# An antibody Fv against a type VI secretion protein

The surface this antibody covers is a patch of helices and loops on a type VI secretion protein, where acidic side chains lie among aromatic and aliphatic ones. The binder is an Fv, a pair of heavy-chain and light-chain variable domains. Everything said here about structure and binding comes from computed predictions, not from measurement.

Target sequence: MVDKDILKKRLEAANFISNNGRVLRTINVLRYKYSELKSVESVVAMDGVEKWEFLDCVNYLTEERYIRLRDIATKNEVLELSQDVNYRNLEAKLTSKGIKLLARGIIDDMVEV

Starting antibody: VH: EVQLLESGGGLVQPGGSLRLSCAVSGISLRYLDMNWVRQAPGKGLEWIGIILKDGSTNYATWAKGRFTISRDNSKNTVYLQMNSLRAEDTAVYYCARQYIFLKQTAFMPLWGQGTLVTVSS VL: DIQMTQSPSSVSASVGDRVTITCQSSPSISSNLFSWYQQKPGKAPKLLIYEASTLRSGVPSRFSGSGSGTDFTLTISSLQPEDFATYYCGGTDSSTGRTTFGGGTKVEIK

Here is the predicted structure of the unmutated complex.
């Protein structure tokens, strides 16, 4: 039996590994299409993922090339989050590497699939 | 669960040295920037320094030369080496994760429990 | 170096009171680099508000942050017994990671 207070603390704790999985799986709903980052954020926020946690995950998943980013309006690829780009103007799509990760064809201990 | 746990505190004589550890669990340290912050009994929070994920460090002016922050990513641990200790170094020492995003936003979302260092003859 | 001047150093208030704590930075600091922390006796500090006004998940709505530039404010709209704590502002130079805390404000329940 898990103590109610312990369960609350677990639900409130920052969890980079679990959050990476949540973000990646949310983008996977449309697998071969782009999802707007603000929409992905809204979905994971229902699980208690805060803005800073979401952006931490997007940065990691982009750096590891599990997702690719592009500008919604121009469709120009964005290789990384930057000060020059408002992330709410970006959309993300799984890469083949991201699909392999979700299928357990590769392992990343920083992502809970 | 990402957790930070400080250890290595205790009683030390003036002029002595002590090395504190901050063990990180639930995430690889290589992705983290880490602060050390201290608090003397009944006093406020005092920033000591930071070690960035690339290994570079910055220190408060008063700490430079006496305190050294290091990291061992293979042991998932950050260290604070304290030398030439004085009575005024008596404090609880915390490690804290620094969140930094694109040089635009920064805060400390995760803190350890702290470890007490007492410098007394 | 950023300097944070926090006031008051302490406040004694009753349950239900509105409590206001201020910090002044020198030089001016981006709101995105400014945070408030709560510390209860015998515990580590906890992030309360980040980016000057954004509440950390799980923080009650009676807490609010405001301000920009040099002047920042933490408000507790209706003080509760569990709000007995010391509050610290903090500001970070994001290029170096150097952080400065205010001197703290001890909130005591009358």
């Amino acid at each position: 039996m898990v103590d109610k207070d312990i369960l609350k603390k677990r639900l409130e704790a920052a969890n980079f590994i679990s959050n990476n999985g949540r973000v990646l799986r949310t983008i996977n709903v449309l697998r071969y299409k782009y999802s707007e980052l603000k929409s992905v954020e809204s979905v994971v926020a229902m699980d208690g993922v805060e803005k800073w946690e979401f952006l931490d995950c997007v940065n990691y998943l982009t750096e590891e090339r599990y997702i690719r980013l592009r500008d919604i309006a121009t469709k120009n690829e964005v290789l990384e989050l930057s000060q020059d780009v408002n992330y709410r103007n970006l959309e993300a799509k799984l890469t083949s590497k991201g699909i392999k990760l979700l299928a357990r064809g590769i392992i990343d201990d920083m992502v809970e699939v | 669960e990402v957790q930070l746990l400080e250890s290595g505190g205790g009683l030390v004589q003036p002029g002595g040295s002590l090395r504190l550890s901050c063990a990180v669990s639930g995430i690889s340290l290589r992705y983290l920037d880490m602060n050390w912050v201290r608090q003397a009994p009944g006093k406020g929070l005092e920033w000591i320094g930071i070690i960035l994920k690339d290994g570079s460090t910055n220190y408060a002016t008063w700490a430079k030369g006496r305190f050294t922050i290091s990291r061992d990513n293979s042991k998932n641990t950050v260290y604070l080496q304290m030398n030439s200790l004085r009575a005024e170094d008596t404090a609880v020492y915390y490690c804290a994760r620094q969140y930094i995003f694109l040089k635009q936003t920064a805060f400390m979302p995760l803190w350890g429990q702290g470890t007490l260092v007492t410098v007394s003859s | 170096d950023i300097q944070m001047t926090q006031s008051p150093s302490s406040v004694s208030a009753s349950v239900g009171d509105r409590v206001t704590i201020t910090c002044q930075s020198s030089p001016s600091i981006s709101s995105n680099l400014f945070s408030w922390y709560q510390q209860k006796p015998g515990k580590a500090p906890k992030l309360l508000i980040y980016e000057a006004s954004t509440l950390r998940s799980g923080v009650p709505s009676r807490f609010s942050g405001s301000g920009s530039g040099t002047d920042f404010t933490l408000t507790i709209s209706s003080l509760q017994p569990e709000d007995f704590a010391t509050y610290y502002c903090g500001g970070t130079d994001s290029s170096t990671g150097r952080t400065t805390f205010g001197g703290g404000t001890k909130v005591e329940i009358k």

Residues are numbered sequentially along each chain, not by an antibody scheme. Each round mutates the working design, the best found so far, and is compared with it. The starting antibody has no reliably predicted position on the target, so its contacts are unknown.

## The heavy-chain CDR-H3 loop

Round 1 puts lysine in place of heavy-chain Leu102 and threonine in place of heavy-chain Gln104, both in CDR-H3. The variant ranks worse and is set aside. Its placement is also uncertain, so no contacts explain the result.

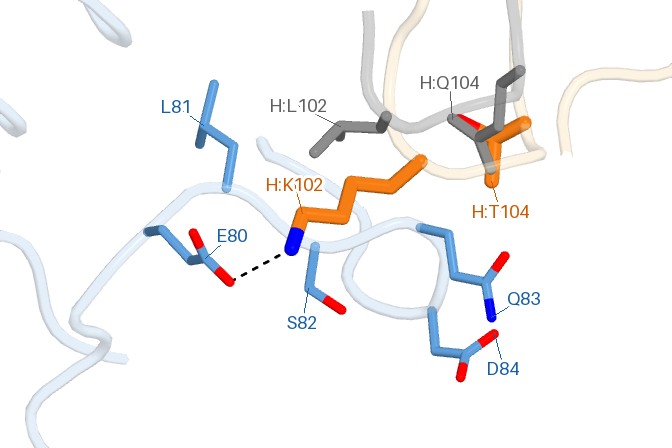
Lysine and threonine at heavy-chain 102 and 104 are shown with target residues Glu80 to Asp84, with old side chains in gray, new ones in orange and the target in blue. The close-ups each come from a single predicted structure, whose polar contacts are dashed; some don't hold up in repeat predictions, and the text doesn't count them.

Round 2 tries glutamate in place of heavy-chain Tyr99, whose partners are still unknown. Predicted affinity decreases, and the tyrosine stays. The antibody again finds no dependable position; extra negative charge may suit an acidic surface poorly, but that is conjecture.

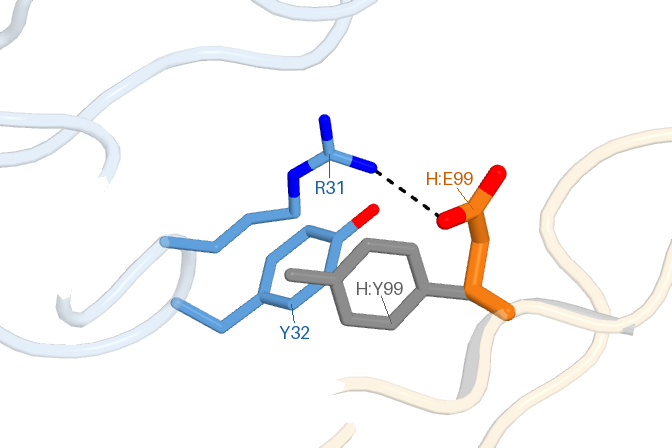
Glutamate at heavy-chain 99 is shown with target Arg31 and Tyr32, with the old binder laid onto the new pose.

Round 3 returns to heavy-chain Leu102, with glutamine in its place. This variant scores far above the start and becomes the working design. The complex now has a credible arrangement, in which Gln102 hydrogen-bonds to the backbone of target Ser82 and Val85 and rests against Ser82 and Gln83. A loop can expose backbone groups that need polar partners, and an amide can serve them where leucine cannot. That probably helps fix the antibody in place.

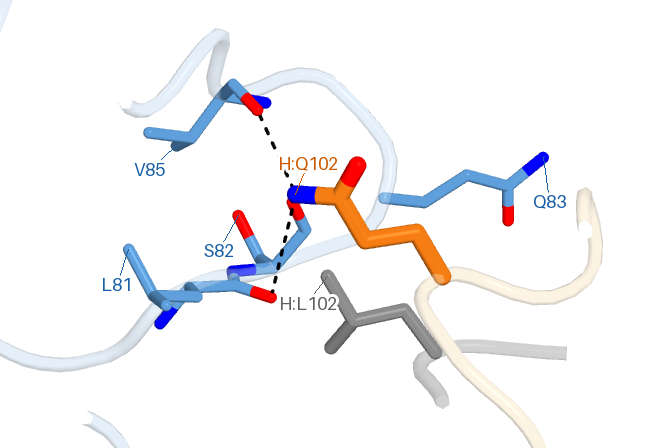
Glutamine in place of heavy-chain Leu102 is shown with target Leu81, Ser82, Gln83 and Val85.

Round 4 combines serine in place of heavy-chain Gln102, the partner of that target loop, with isoleucine in place of light-chain Tyr50. This framework tyrosine hydrogen-bonds to target Glu50 and lies against target Trp52. Predicted binding is far weaker, and the pair is dropped. The complex loses its defined arrangement. Serine may be too short to reach the loop, and isoleucine has no hydroxyl for the glutamate, but the effects cannot be separated.

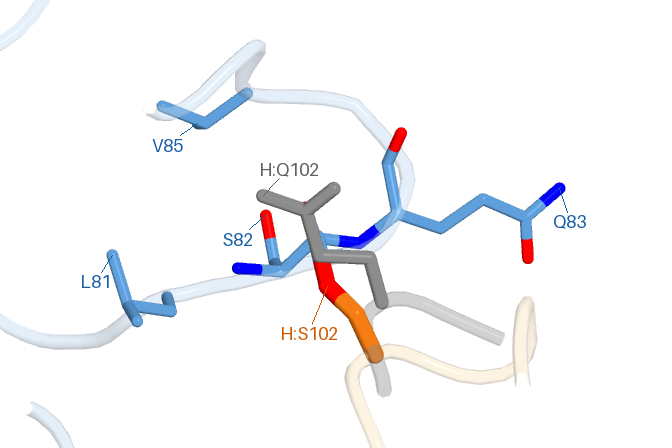
Serine in place of heavy-chain Gln102 is shown with target Leu81, Ser82, Gln83 and Val85.

## CDR-L1 and the ends of CDR-H3

Round 5 places leucine at light-chain Ile29, a CDR-L1 residue with no consistent contact with the target. The variant ranks about level, so isoleucine remains. Leucine makes no lasting contact either, and such a conservative exchange probably leaves the interface undisturbed.

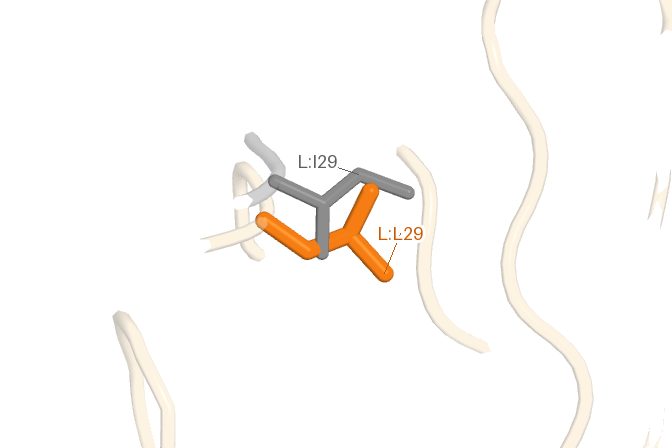
Leucine in place of light-chain Ile29 is shown with no target residue close enough to draw.

Round 6 puts isoleucine in place of both heavy-chain Arg97 and heavy-chain Pro109. The arginine forms a salt bridge with target Asp56, and the proline sits against target Trp52. The result scores far below the working design and is discarded. No reliable placement survives. Losing the charge pair could be responsible, as could losing the proline's constraint on the loop.

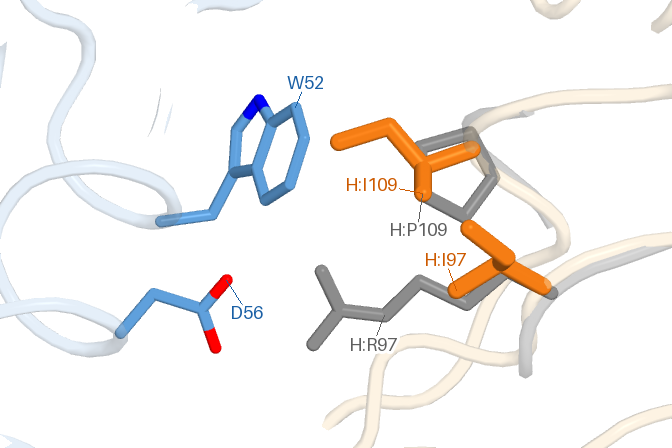
Isoleucines at heavy-chain 97 and 109 are shown with target Trp52 and Asp56, with the variant laid onto the earlier design's pose.

## CDR-H1 and accompanying positions

Round 7 has leucine in place of heavy-chain Tyr31 and histidine in place of heavy-chain Gln102. Tyr31, in CDR-H1, lies against target Tyr60 and Glu63 and hydrogen-bonds to Glu64, while Gln102 holds the backbone of target Ser82 and Val85. The variant ranks worse, and neither mutation is kept. Leu31 meets target Phe16 and Tyr60 but gives up the glutamates. His102 bonds to the backbone of target Leu81 and Ser82, letting go of Val85. Either the lost hydroxyl or the shifted grip on the loop may account for the decline.

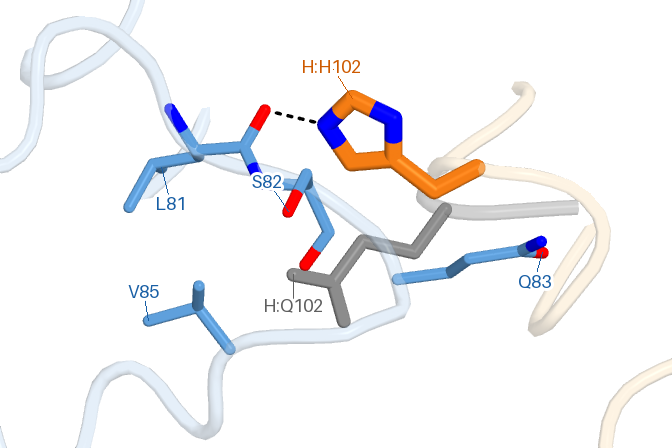
Histidine in place of heavy-chain Gln102 is shown with target Leu81, Ser82, Gln83 and Val85.

Round 8 tries phenylalanine in place of heavy-chain Tyr31, the partner of target Glu64. It also puts asparagine in place of light-chain Arg56, which forms a salt bridge from CDR-L2 to target Glu50. Predicted affinity decreases sharply, and the working design stands. The antibody can no longer be placed with confidence. Each mutation takes a partner away from a target carboxylate, a plausible cost in both cases.

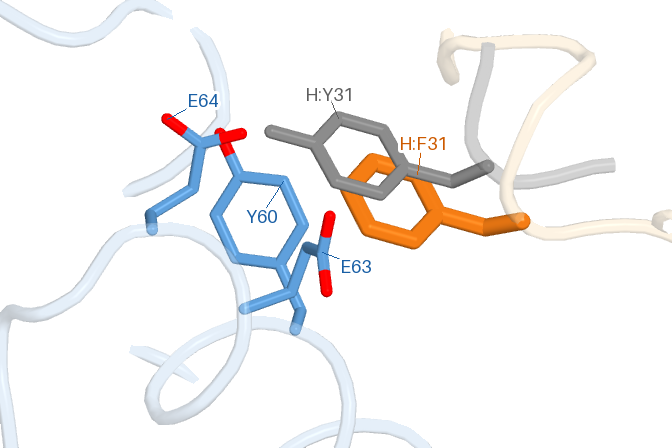
Phenylalanine in place of heavy-chain Tyr31 is shown with target Tyr60, Glu63 and Glu64.

Round 9 brings lysine in place of heavy-chain Tyr31, beside target Tyr60, Glu63 and Glu64. With it comes histidine in place of light-chain Tyr50, the neighbor of target Glu50 and Trp52. Predicted binding is weaker, so both tyrosines stay. Lys31 keeps contact with Tyr60 and forms salt bridges with Glu63 and Glu64, but His50 only grazes the old partners of Tyr50. The light-chain loss may outweigh the new charge pairing, or lysine may simply fit less well than a ring.

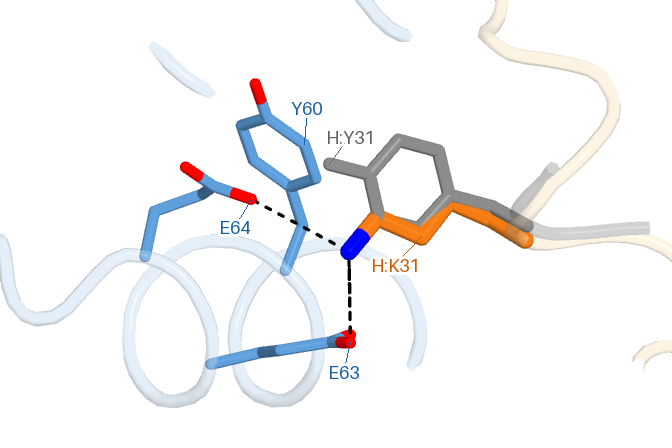
Lysine in place of heavy-chain Tyr31 is shown with target Tyr60, Glu63 and Glu64.

Round 10 introduces tyrosine in place of heavy-chain Ser28, which just brushes target Met110. It adds leucine in place of light-chain Phe34, a CDR-L1 residue with no stable target contact. The pair ranks better, and both mutations enter the working design. Tyr28 settles against target Tyr60 and Met110, while Leu34 still makes no regular contact. A ring covering nonpolar surface beyond the reach of serine is the likelier explanation, though an indirect contribution from Leu34 remains possible.

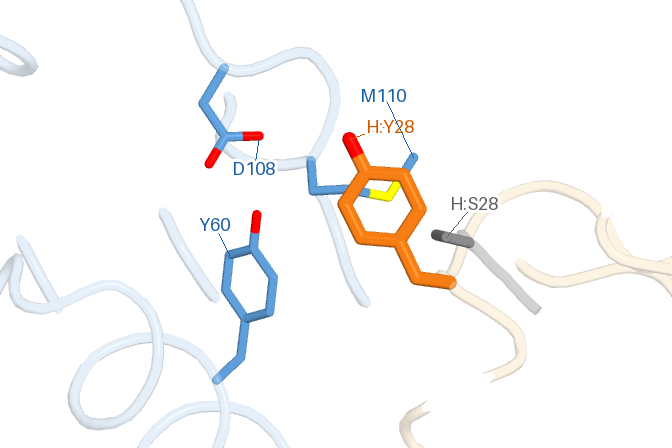
Tyrosine in place of heavy-chain Ser28 is shown with target Tyr60, Asp108 and Met110.

## CDR-H3 and the surrounding loops

Round 11 puts tyrosine in place of heavy-chain Arg97, the salt-bridge partner of target Asp56. It also puts arginine in place of heavy-chain Leu110, which has no persistent target contact. The variant scores far below the working design and is not kept. Tyr97 contacts target Trp52 and hydrogen-bonds to Asp56, while Arg110 merely skims target Ala14. Heavy-chain Tyr99 gains contact with Asp56, but heavy-chain Arg30 loses its salt bridge to target Glu63 and heavy-chain Lys103 leaves target Gln83. A neutral hydrogen bond may be a poor substitute for the charge pair, and the distant losses suggest that the fit has shifted.

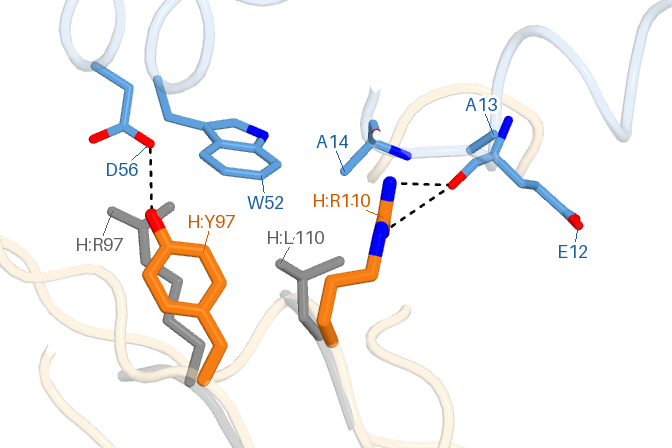
Tyrosine and arginine at heavy-chain 97 and 110 are shown with target Glu12, Ala13, Ala14, Trp52 and Asp56.

Round 12 uses leucine in place of heavy-chain Ile27, which rests on target Phe16, and lysine in place of heavy-chain Arg97, which pairs with target Asp56. Predicted affinity decreases greatly, and both are rejected. The new residues keep the same partners, so local contacts do not explain the drop. Farther away, salt bridges disappear between heavy-chain Arg30 and target Glu63, and between light-chain Arg56 and target Glu50. Even conservative mutations can apparently alter how the whole antibody sits.

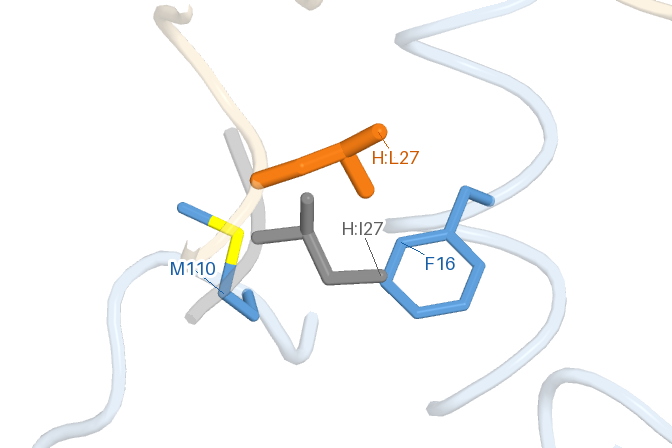
Leucine in place of heavy-chain Ile27 is shown with target Phe16 and Met110.

Round 13 repeats leucine in place of light-chain Ile29, which still lacks a consistent target contact in the updated working design. Predicted binding is essentially unchanged, and isoleucine is retained. Leucine again finds no partner on the target, which fits the neutral result.

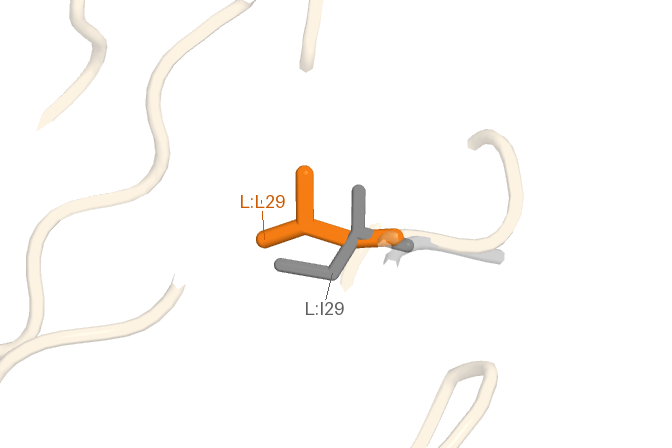
Leucine at light-chain 29 is shown with no target residue within drawing range.

Round 14 sets proline in place of heavy-chain Phe101, whose ring lies against target Leu55 and Leu81. The variant ranks far worse, so phenylalanine stays. Proline makes no sustained target contact. Heavy-chain Gln102 and Gln104 pick up contacts with target Leu81 and Gln83 respectively, but Gln102 loses its bond to the Ser82 backbone. Heavy-chain Lys103 also parts from target Gln83, and heavy-chain Arg30 from target Glu63. Proline probably both uncovers a hydrophobic patch and reshapes CDR-H3.

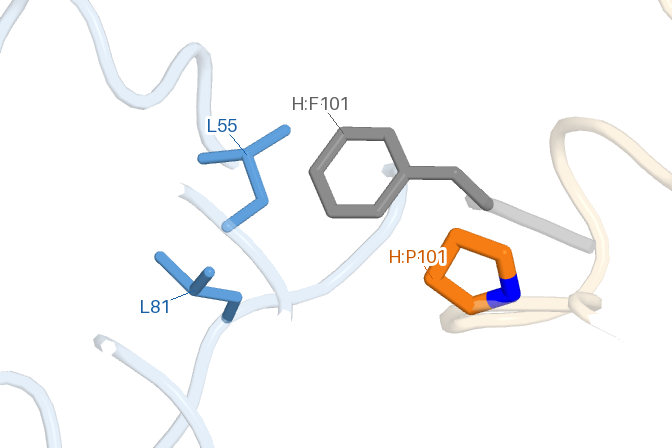
Proline in place of heavy-chain Phe101 is shown with target Leu55 and Leu81.

Round 15 tests leucine in place of heavy-chain Arg97, the partner of target Asp56, with no other mutation. Predicted binding is much weaker, and arginine remains. The complex has no dependable arrangement. Here the loss belongs to position 97 alone, and the missing salt bridge is a likely cause. Since the lysine-containing variant also fared badly, the reach and shape of arginine may matter along with its charge.

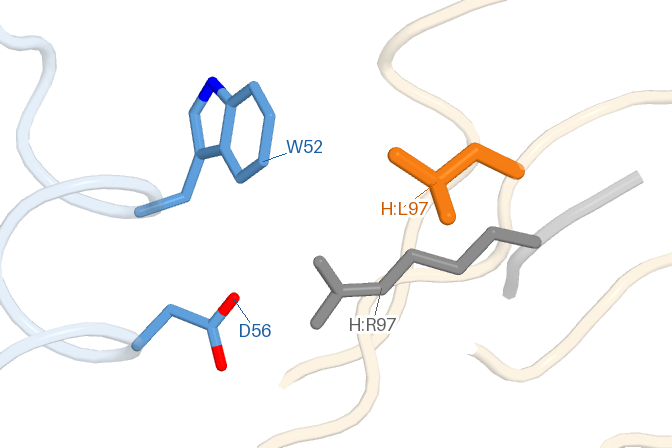
Leucine in place of heavy-chain Arg97 is shown with target Trp52 and Asp56.

Round 16 combines methionine in place of heavy-chain Tyr99, which lies against target Trp52, with arginine in place of light-chain Leu55, which only brushes target Glu50. The pair scores far below the working design and is dropped. Met99 makes only glancing contact with target Trp52, Leu55 and Asp56, and light-chain Arg55 gains no salt bridge to Glu50. Heavy-chain Gln102 also loses its bond to the backbone of target Ser82. A flexible chain may cover the tryptophan less well than a ring, although the light-chain mutation could share the cost.

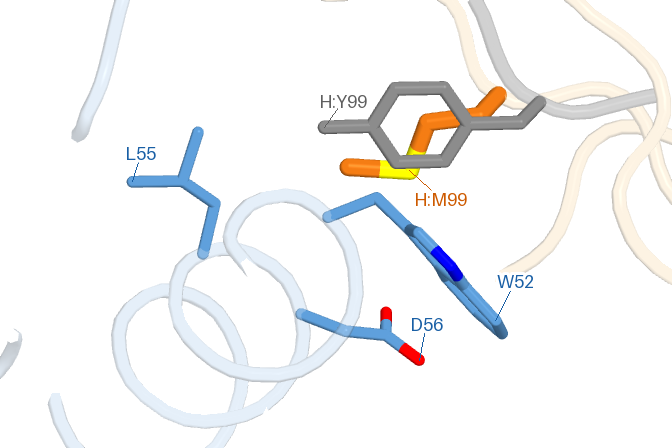
Methionine in place of heavy-chain Tyr99 is shown with target Trp52, Leu55 and Asp56.

Round 17 tries tryptophan in place of heavy-chain Tyr28, which covers target Tyr60 and Met110. The two rank about equally, and tyrosine stays. Tryptophan meets the same partners, suggesting that either ring serves and that extra bulk adds little.

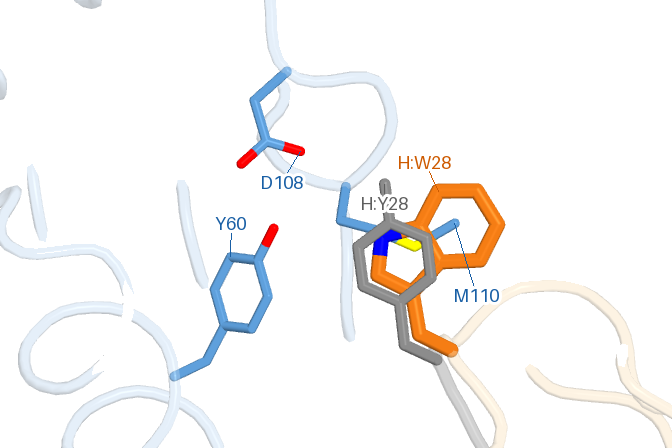
Tryptophan in place of heavy-chain Tyr28 is shown with target Tyr60, Asp108 and Met110.

## The interface as a whole

The best design overall comes from round 10 and carries heavy-chain Tyr28, heavy-chain Gln102 and light-chain Leu34. It ranks far better than the start, and its interface is predicted with moderate confidence.

Final antibody: VH: EVQLLESGGGLVQPGGSLRLSCAVSGIYLRYLDMNWVRQAPGKGLEWIGIILKDGSTNYATWAKGRFTISRDNSKNTVYLQMNSLRAEDTAVYYCARQYIFQKQTAFMPLWGQGTLVTVSS VL: DIQMTQSPSSVSASVGDRVTITCQSSPSISSNLLSWYQQKPGKAPKLLIYEASTLRSGVPSRFSGSGSGTDFTLTISSLQPEDFATYYCGGTDSSTGRTTFGGGTKVEIK

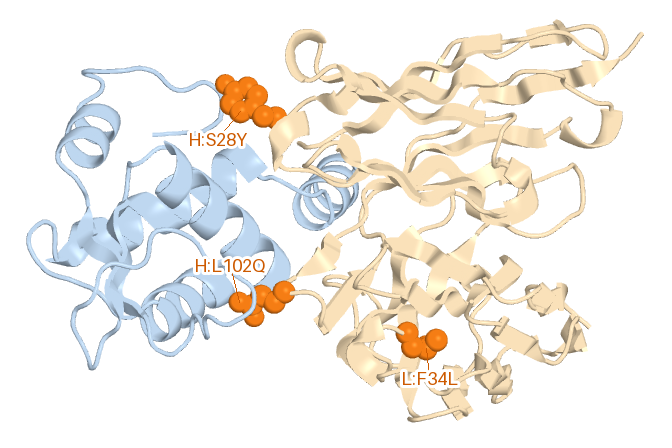
The whole final complex is shown with the target in pale blue, the binder in pale orange and side chains that differ from the start as orange spheres.

The predictions favor a binder that answers the target's acidic residues with positive charges and hydroxyl groups. Heavy-chain Arg97 pairs with target Asp56, and heavy-chain Arg30 with target Glu63 and Glu64, helped by heavy-chain Tyr31. Light-chain Tyr50, Arg56 and Ser57 gather around target Glu50. At the target loop from Ser82 to Val85, glutamine at heavy-chain 102 is the favored partner for the backbone.

On the nonpolar surfaces, the predictions favor rings. Heavy-chain Phe101 covers target Leu55 and Leu81, and tyrosine or tryptophan at heavy-chain 28 covers target Tyr60 and Met110. Heavy-chain Tyr99, Phe107 and Pro109 join light-chain Tyr50 around target Trp52.

The clearest things to avoid are a hydrophobic replacement for heavy-chain Arg97 and proline at heavy-chain 101. Variants that give up the tyrosines at heavy-chain 31 or 99 or light-chain 50 also rank worse, though that evidence comes mostly from paired mutations. Keeping a local contact is not enough, because the predictions favor side chains that also preserve the fit across the rest of the interface.